# Refining a four-helix minibinder against a cyclic nucleotide-binding domain protein

The target is a cyclic nucleotide-binding domain-containing protein from Nocardioidaceae.

Target sequence: MSDTDHDLAALPGIGTLPAQTLRRVSELGRSLRIPADWTPIHQSEPADKAYLVLSGHLDVVRDGERVARLGPGSLAGEMGLVDHRLRNARLTTTDPVRVLAWTKEDFARLRRDLPDFDEHVRHVAQDRHHDNAS

Starting binder, a 91-residue minibinder: SEEEIDELEEVIDDVGELLERNRKDPRVRRAQRIQQRFAADEDDDELDDEAIEELEELLDEVEDDESESDREDKRLIRLIIRYRRLRRRLR

Predicted structure:
Amino acid sequence: MSDTDHDLAALPGIGTLPAQTLRRVSELGRSLRIPADWTPIHQSEPADKAYLVLSGHLDVVRDGERVARLGPGSLAGEMGLVDHRLRNARLTTTDPVRVLAWTKEDFARLRRDLPDFDEHVRHVAQDRHHDNAS
Amino acid sequence: SEEEIDELEEVIDDVGELLERNRKDPRVRRAQRIQQRFAADEDDDELDDEAIEELEELLDEVEDDESESDREDKRLIRLIIRYRRLRRRLR
Repeated sequence: MSDTDHDLAALPGIGTLPAQTLRRVSELGRSLRIPADWTPIHQSEPADKAYLVLSGHLDVVRDGERVARLGPGSLAGEMGLVDHRLRNARLTTTDPVRVLAWTKEDFARLRRDLPDFDEHVRHVAQDRHHDNAS
Repeated sequence: SEEEIDELEEVIDDVGELLERNRKDPRVRRAQRIQQRFAADEDDDELDDEAIEELEELLDEVEDDESESDREDKRLIRLIIRYRRLRRRLR
């Protein structure tokens, strides 16, 4: 049993999902340890991967300015970030960060196979679309 | 490309593991300070070249593989250099 399973249950939002759902989410994901002050992902095309912050904060930086700060429990990437602030942005760190990452295909599989997870993702995506709709 | 992004993520995770295991090692801390000094918000080929040059100088200071600590230090420094090169290719 990896530490990732226990980390997910402690997260806001997603941590309320059933333990068997969290186990499946963890099993298809890849845990990454990102050092402080790194740029782990170039976000010019954010559609190929999904990320969940397990600990620490991912800063979204565009044109030298932080436009967002994603804390534990935050999802980023594939879930349809249509916020123009995130287009051509980098994800950076100022402290050590752990994330759980999935390919686009595995994330789609999780959403198809796990209705509770899919509902959570839809809530997150809907909130972001609400904020960006005009 | 997707393959290059996967490789970058593998490099980042390997660096993270090595940094956690070796937080108190003076050479590891120096490598991290070099990386931090050149962590620009914008991609910049000259900054990447400067960071790589300083990291290669640090790598040369680790003379042999007689200890596990020296081997881990060399691996860490080489991975940071590879990170810089992959990042450059992806932008």

Every structure and every effect on binding described here was computed from models, and none has been tested at the bench.

## Trial 1: Asp13→Gly/Val15→Ser/Gln36→Lys

In silico, the Asp13→Gly/Val15→Ser/Gln36→Lys variant's affinity declined sharply relative to the best design so far, which at this point was the starting design. In that design, Asp13 on the binder's helix 1 packed on target Leu32, hydrogen-bonded to the backbone of target Arg33 and formed a salt bridge with the same arginine. Val15, also on helix 1, packed on target Pro35 and Trp38, while Gln36 on helix 2 packed on and hydrogen-bonded to target Asp37. The variant could not be placed reliably on the target, so its new contacts can't be read. One plausible factor is that glycine has no side chain with which to replace any of Asp13's contacts. The three substitutions came together, so the loss can't be assigned to one of them. The starting design was kept.

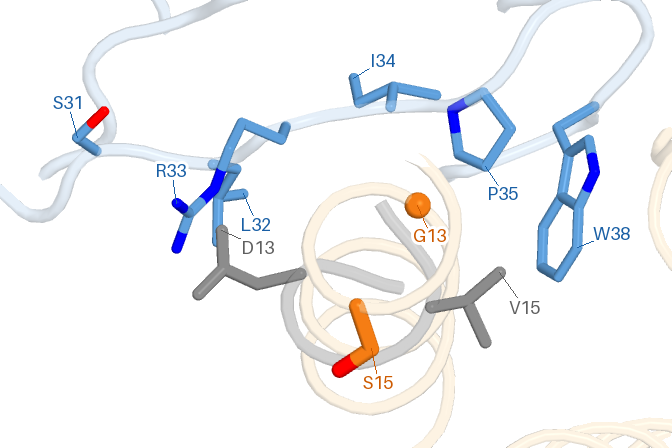
Close-up of Asp13→Gly and Val15→Ser, with the variant laid onto the earlier design's pose: old side chains gray, new ones orange, and target residues including Leu32, Arg33, Pro35 and Trp38 blue. Dashes in these pictures mark polar contacts in a single prediction; the description keeps to bonds found in a majority of the models.

## Trial 2: Ala39→Arg

Ala39→Arg is likely neutral for binding the target, relative to the best design so far. Ala39 sits in a binder loop and had no steady contact with the target. In the model, Arg39 formed a salt bridge with target Asp37, as expected when a positive side chain can reach a negative one. Elsewhere, binder Glu9 gained a salt bridge with target Arg30, but binder Gln35 lost its packing on target Trp38. Those shifts may have offset each other. The starting design stayed in place.

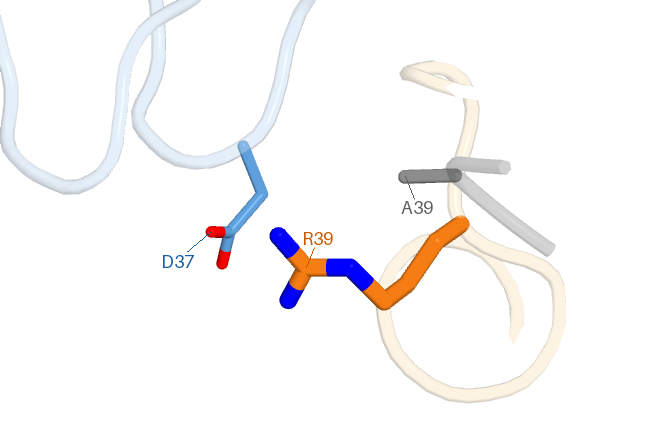
Close-up of Ala39→Arg with target Asp37.

## Trial 3: Gln36→Arg/Ala39→Arg

Judged against the best design so far, the Gln36→Arg/Ala39→Arg variant's predicted hold on the target was neither firmer nor looser. On helix 2, Gln36 had both packed on and hydrogen-bonded to target Asp37; Arg36 kept only the packing. In the loop, Arg39 made slight contact with target Asp37, Thr92 and Thr93, without the salt bridge it had formed alone in trial 2. Binder Leu8 also gained packing on target Ile41. Two arginines beside a single aspartate may have competed for it, which would explain why the added positive charge brought no predicted gain. The starting design was still the one to build on.

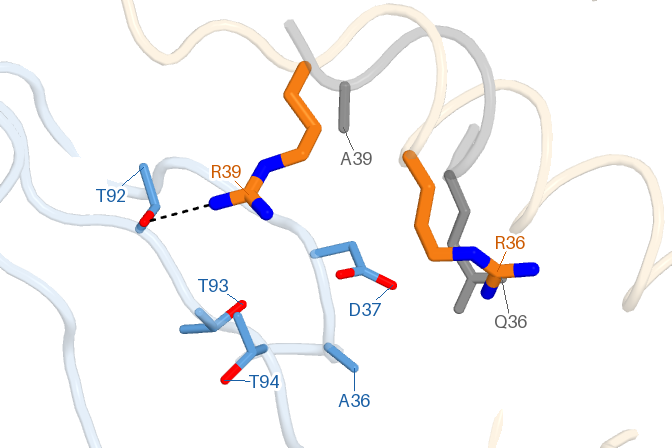
Close-up of Gln36→Arg and Ala39→Arg, with target residues including Asp37, Thr92 and Thr93.

## Trial 4: Glu9→Thr/Val15→Trp/Gln36→Asn

Introduced into the binder, Glu9→Thr/Val15→Trp/Gln36→Asn gave a predicted affinity that was severely compromised. Glu9 on helix 1 had been a busy residue: it packed on target Leu32 and Tyr51, formed a salt bridge with target Lys49 and hydrogen-bonded to Tyr51. Val15 had packed on target Pro35 and Trp38, and Gln36 had contacted target Asp37. The model gave no trustworthy position for the variant, so what replaced these contacts is unknown. Threonine is short and uncharged, so it could not have restored the salt bridge to Lys49. Whether that, the bulky tryptophan or the shorter asparagine mattered most can't be separated here. The variant was dropped.

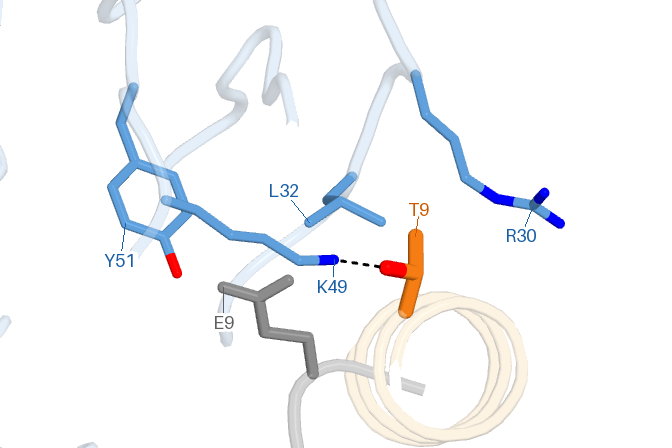
Close-up of Glu9→Thr, with target Arg30, Leu32, Lys49 and Tyr51.

## Trial 5: Gln35→Asp

Annotation for Gln35→Asp: predicted affinity-reducing, by a clear margin against the best design so far. Gln35, on helix 2, had packed on target Trp38. The aspartate variant had no dependable modeled pose, so its contacts can't be compared directly. Aspartate is shorter than glutamine and carries a charge, which probably makes it a poorer partner for a large aromatic ring. As a single substitution, this result does belong to position 35, at least in the starting design, which was retained.

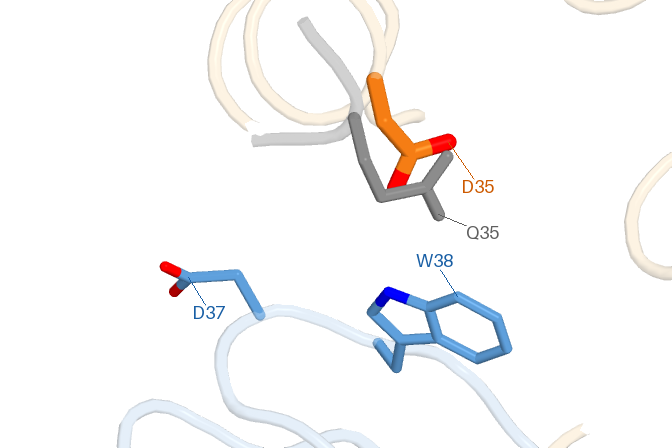
Close-up of Gln35→Asp, with target Asp37 and Trp38.

## Trial 6: Glu10→Ile/Ile12→Gln/Arg91→Asn

Upon Glu10→Ile/Ile12→Gln/Arg91→Asn, the complex with the target was predicted to form far less readily than with the best design so far. Glu10 on helix 1 had packed on target Arg30 and formed a salt bridge with it. Ile12, on the same helix, had packed on target Ile34, Trp38 and Pro40. Arg91, in the loop at the end of the chain, had no steady target contact. No convincing pose emerged for the variant. The likeliest reading is a mismatch of polarity: a greasy residue was placed opposite an arginine, and a polar one against a nonpolar patch. The trial can't say which of the two cost more. The starting design carried on.

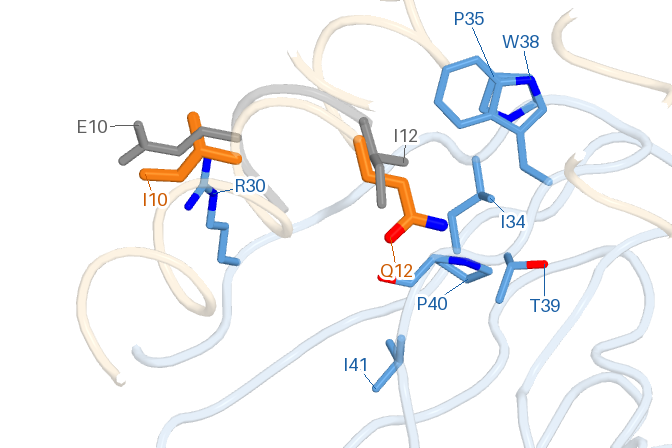
Close-up of Glu10→Ile and Ile12→Gln, with the variant laid onto the earlier design's pose and target residues including Arg30, Ile34, Trp38 and Pro40.

## Trial 7: Glu9→Lys/Ile80→Leu

In silico, the Glu9→Lys/Ile80→Leu variant's affinity fell steeply relative to the best design so far. Glu9 had paired with target Lys49, packed on target Leu32 and Tyr51, and hydrogen-bonded to Tyr51. Ile80, on helix 4, had packed on target Trp38. The variant's pose was too uncertain to show replacements. Lysine reverses the charge at position 9, so repulsion from target Lys49 is a reasonable suspect. Isoleucine to leucine is a much milder change, but it was not tested alone. The substitutions were not carried forward.

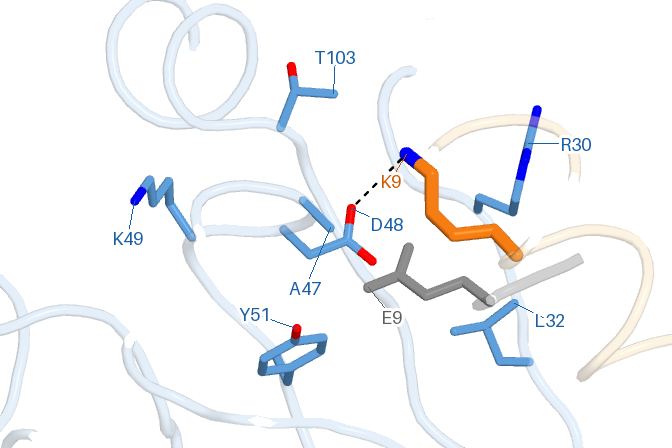
Close-up of Glu9→Lys, with target residues including Arg30, Leu32, Lys49 and Tyr51.

## Trial 8: Glu9→Ala

Glu9→Ala is likely detrimental to binding the target, relative to the best design so far. This time position 9 changed alone. The glutamate's packing on target Leu32 and Tyr51, its salt bridge with Lys49 and its hydrogen bond to Tyr51 were all at stake, and the alanine variant could not be docked with confidence. Alanine is small and uncharged, so it probably cannot fill the same space or answer the lysine. The starting design remained the reference.

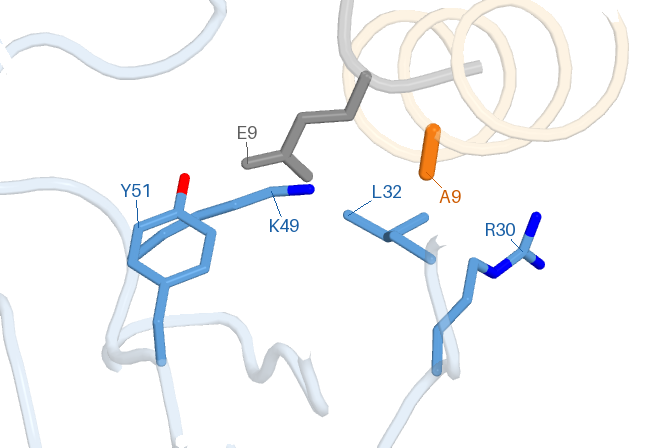
Close-up of Glu9→Ala, with target Arg30, Leu32, Lys49 and Tyr51.

## Trial 9: Asp41→Met

Judged against the best design so far, the Asp41→Met variant's hold on the target was predicted to be neither firmer nor looser. Asp41 lies in a binder loop, where its backbone, not its side chain, had hydrogen-bonded to target Arg90. Met41 made only slight contact with Arg90, and neighboring binder Asp43 lost its salt bridge with that arginine. On contacts alone this looks like a loss, so they don't explain the level result. The starting design was kept.

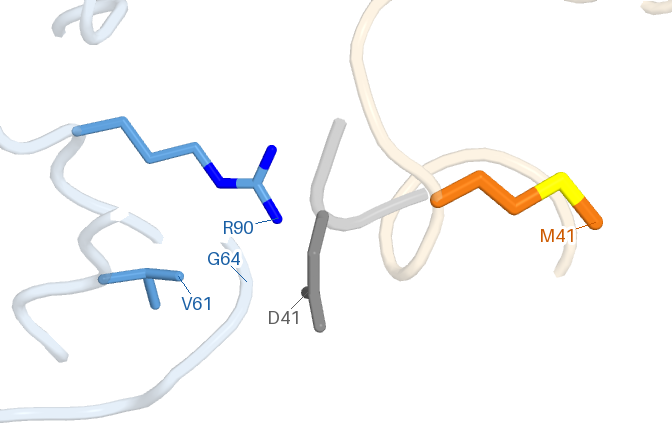
Close-up of Asp41→Met, with target Val61, Gly64 and Arg90.

## Trial 10: Ile12→Met/Gly16→Ser/Ala39→Arg

Introduced into the binder, Ile12→Met/Gly16→Ser/Ala39→Arg gave a predicted affinity that was improved over the best design so far. On helix 1, Met12 kept Ile12's packing on target Ile34, Trp38 and Pro40 and added Pro35. Gly16 had only brushed target Arg33 and Pro35; Ser16 packed on Arg33 and hydrogen-bonded to its backbone. Arg39, in the loop, formed a salt bridge with target Asp37. Binder Asp13 gained a backbone-to-backbone hydrogen bond with Arg33, while Gln35 lost its packing on Trp38. Methionine's long, flexible, nonpolar side chain suits this patch, which may have helped. Ala39→Arg alone was neutral in trial 2, so the gain probably needed at least one of the other two, though they were not separated. All three substitutions were carried forward.

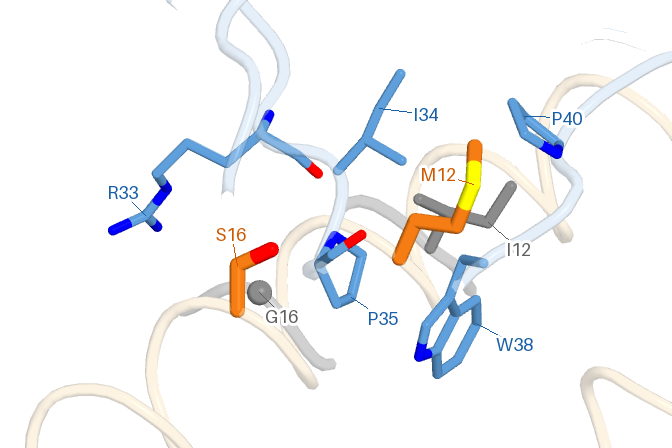
Close-up of Ile12→Met and Gly16→Ser, with target Arg33, Ile34, Pro35, Trp38 and Pro40.

## Trial 11: Glu9→Leu

Annotation for Glu9→Leu: predicted affinity-neutral against the new best design so far. In that design, Glu9 packed on target Leu32, formed a salt bridge with Lys49 and hydrogen-bonded to Tyr51. Leu9 gave up both polar contacts but packed on Leu32 and on Lys49. Elsewhere, binder Glu10 gained a salt bridge with target Arg30, and Gln35 regained packing on Trp38. Leucine is large enough to offer nonpolar contact where alanine is not, which may be why it held level. The glutamate was retained.

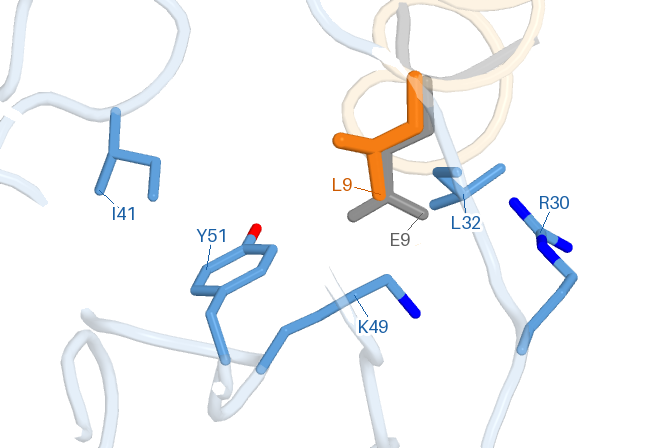
Close-up of Glu9→Leu, with target Arg30, Leu32, Ile41, Lys49 and Tyr51.

## Trial 12: Ala40→Gly

Upon Ala40→Gly, the complex with the target was predicted to form more readily than with the best design so far. Ala40, in the loop after helix 2, had touched target Thr39 and Arg90 only lightly, and Gly40 kept just a light touch on Thr39. The more notable changes were next door and farther off: binder Asp41 gained packing on target Val61, while Ile80 lost its packing on Trp38. Glycine's lack of a side chain may have given the loop room to settle closer to Val61, though the contacts offer only modest support for that. The glycine was carried forward.

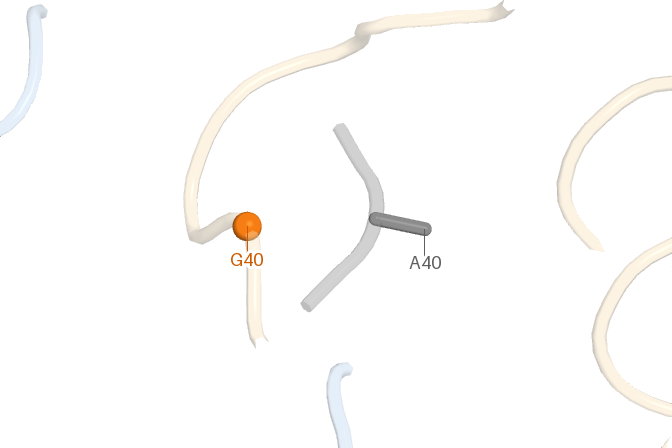
Close-up of Ala40→Gly, where no target residue is close enough to be drawn.

## Trial 13: Gln36→Arg

In silico, the Gln36→Arg variant's affinity improved over the best design so far. In this background Gln36 barely met target Asp37, whereas Arg36 packed on it and formed a salt bridge. Binder Asp13 exchanged its salt bridge with target Arg33 for one with Arg30, and the close approach of like charges between binder Glu2 and target Glu105 disappeared. The attraction between Arg36 and Asp37 is the simplest explanation. In trial 3 the same substitution formed no such salt bridge and brought no predicted benefit, so its value seems to depend on the surrounding design. Arg36 was carried forward.

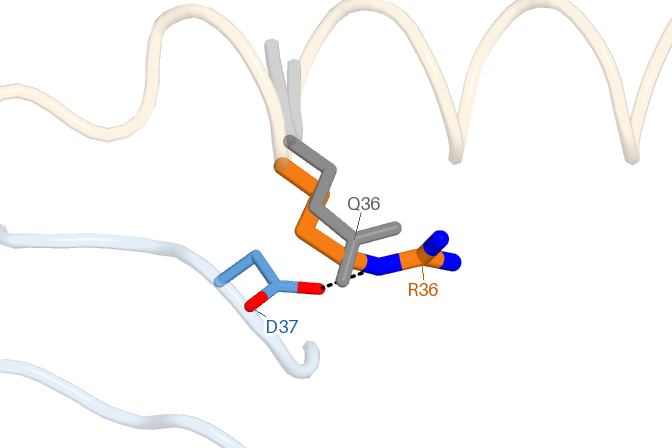
Close-up of Gln36→Arg with target Asp37.

## Trial 14: Asp13→Asn/Val15→Ala

Asp13→Asn/Val15→Ala is likely beneficial for binding the target, relative to the best design so far. Asp13 had formed a salt bridge with target Arg30, packed on Leu32 and hydrogen-bonded to the backbone of Arg33. Asn13 gave up the salt bridge, but its side chain hydrogen-bonded to the backbone of both Ser31 and Arg33 and still packed on Leu32. Ala15 kept Val15's packing on Trp38 but not on Pro35, and binder Met12 gained packing on Leu32. Asparagine, polar but uncharged, is well suited to hydrogen bonding with backbone, which may account for part of the gain. The pair was not split, so the smaller residue at 15 may also have contributed. Both were carried forward.

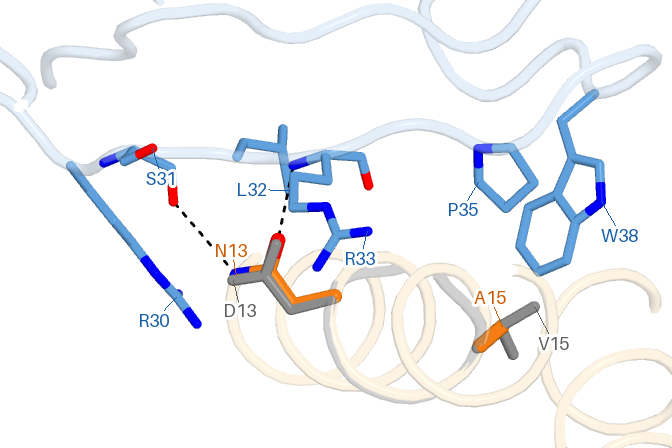
Close-up of Asp13→Asn and Val15→Ala, with target Arg30, Ser31, Leu32, Arg33, Pro35 and Trp38.

## Trial 15: Glu9→Val/Glu20→Asp

Judged against the best design so far, the Glu9→Val/Glu20→Asp variant's hold on the target was predicted to be much looser. By now Glu9 formed salt bridges with both target Arg30 and Lys49 while packing on Leu32; Val9 kept only the packing. Asp20, farther along helix 1, preserved Glu20's salt bridge with target Arg33. Binder Asp6 picked up a salt bridge with Arg30 and Ile80 packed on Trp38, but Ile5 lost its packing on target Asp48 and Val11 its packing on Trp38. The missing negative charge at position 9 is the likelier cause, though the two substitutions were tested only together. Neither was kept.

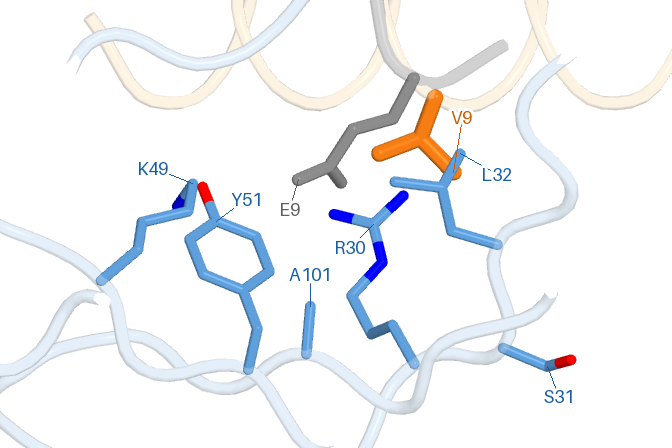
Close-up of Glu9→Val, with target residues including Arg30, Leu32, Lys49 and Tyr51.

## Trial 16: Asn13→Glu

Introduced into the binder, Asn13→Glu gave a predicted affinity that was conserved relative to the best design so far. Asn13 had hydrogen-bonded to the backbone of target Ser31 and Arg33 and packed on Leu32. Glu13 kept the hydrogen bond to Arg33's backbone, and added packing on and a salt bridge with that arginine, but lost Ser31 and Leu32. Binder Leu8 also gained packing on target Pro40. A new charge pair in exchange for a hydrogen bond and some packing looks like an even trade. Asn13 stayed.

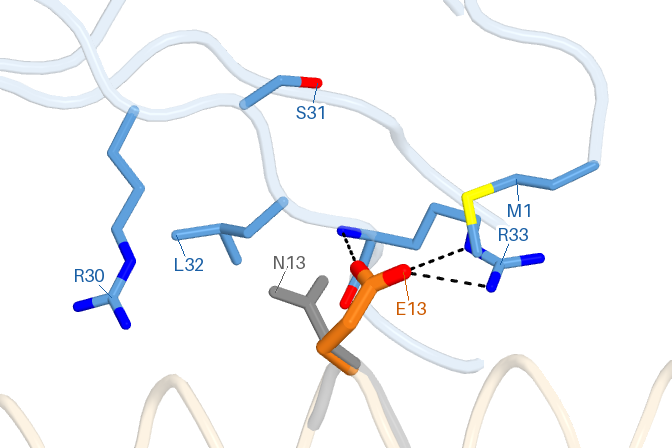
Close-up of Asn13→Glu, with target residues including Arg30, Ser31, Leu32 and Arg33.

## Trial 17: Leu79→Tyr

Annotation for Leu79→Tyr: predicted strongly affinity-reducing against the best design so far. Leu79, on helix 4, made only marginal contact with target Trp38, and Tyr79 did the same. The one other change was binder Arg87 coming close to target Arg90, an unfavorable meeting of like charges that seems too small to explain so large a drop. Tyrosine's extra bulk may have disturbed the binder itself, but the contacts don't show it. Leu79 was retained.

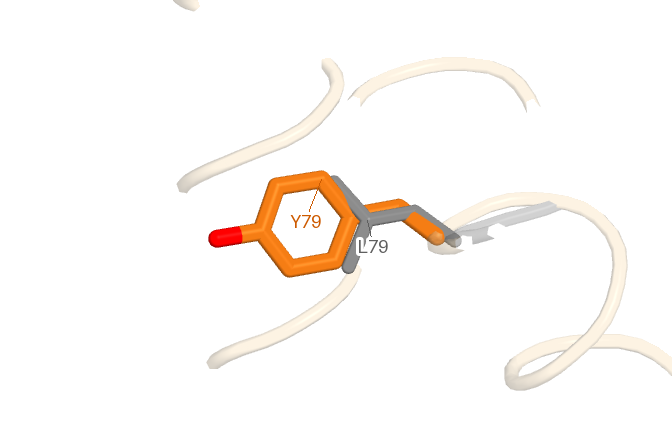
Close-up of Leu79→Tyr, where no target residue is close enough to be drawn.

## Trial 18: Tyr83→His

Upon Tyr83→His, the complex with the target was predicted to form far less readily than with the best design so far. Tyr83, on helix 4, had packed on target Trp38, Thr39 and Pro40, and its side chain had hydrogen-bonded to the backbone of Thr39. His83 kept only the packing on Trp38. Binder Val11 lost Trp38, Met12 lost Pro35 and Asp41 lost Val61. The backbone of Asp41 did gain a hydrogen bond to Arg90, and Ile80 packed on Trp38, but Arg87 again approached Arg90. Histidine's smaller, more polar ring probably covers this surface less well. Tyr83 was kept.

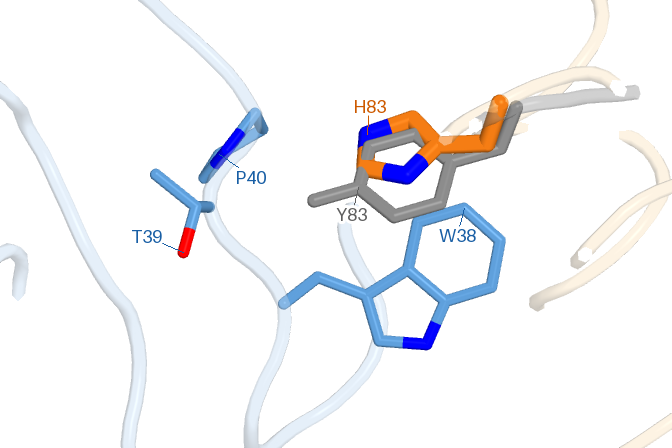
Close-up of Tyr83→His, with target Trp38, Thr39 and Pro40.

## The final design

The overall best was therefore the design reached in trial 14. It carries Ile12→Met, Asp13→Asn, Val15→Ala, Gly16→Ser, Gln36→Arg, Ala39→Arg and Ala40→Gly, and is predicted to bind far better than the starting design.

Final binder sequence: SEEEIDELEEVMNDASELLERNRKDPRVRRAQRIQRRFRGDEDDDELDDEAIEELEELLDEVEDDESESDREDKRLIRLIIRYRRLRRRLR

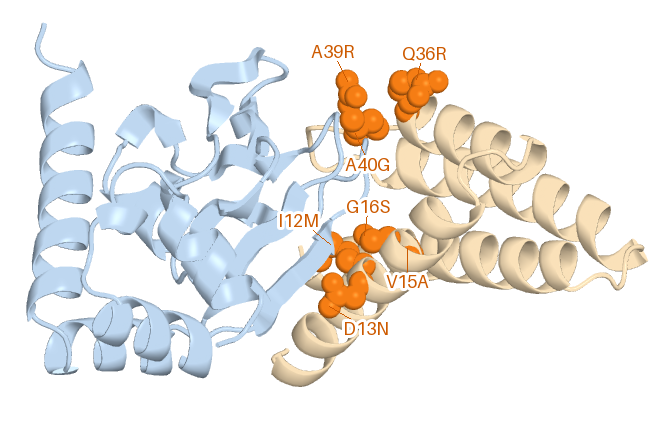
The whole final complex, with the target pale blue, the binder pale orange and the side chains that differ from the start shown as orange spheres.

## What this target wants from a binder

The predictions favor a helix 1 that alternates between two chemistries. Position 9 should offer a negative charge to target Arg30 and Lys49. Leucine was tolerated there, but alanine was worse, and lysine, threonine and valine all appeared in combinations that lost heavily. Position 12 should be nonpolar and able to spread over target Ile34, Pro35, Trp38 and Pro40; methionine fits, while glutamine belonged to a failed combination.

Positions 13 and 16 favor side chains that hydrogen-bond to the target's backbone around Ser31 and Arg33. Asparagine and serine did this in the final design, glutamate matched asparagine at 13, and glycine at 13 appeared only in a losing set. At 15, a small nonpolar residue facing Trp38 looks safest, since serine and tryptophan came with large losses, though never alone.

Near target Asp37, positive charge at 36 and 39 is favored, but its benefit depended on the rest of the interface. Glycine at 40 helped its loop. Tyrosine at 83 appears especially valuable for covering Trp38, Thr39 and Pro40, and Leu79 is best left alone even though it hardly meets the target.

The main things to avoid are positive charge opposite Lys49 or Arg90, polar replacements against the Trp38 patch, and judging a position by its direct contacts alone.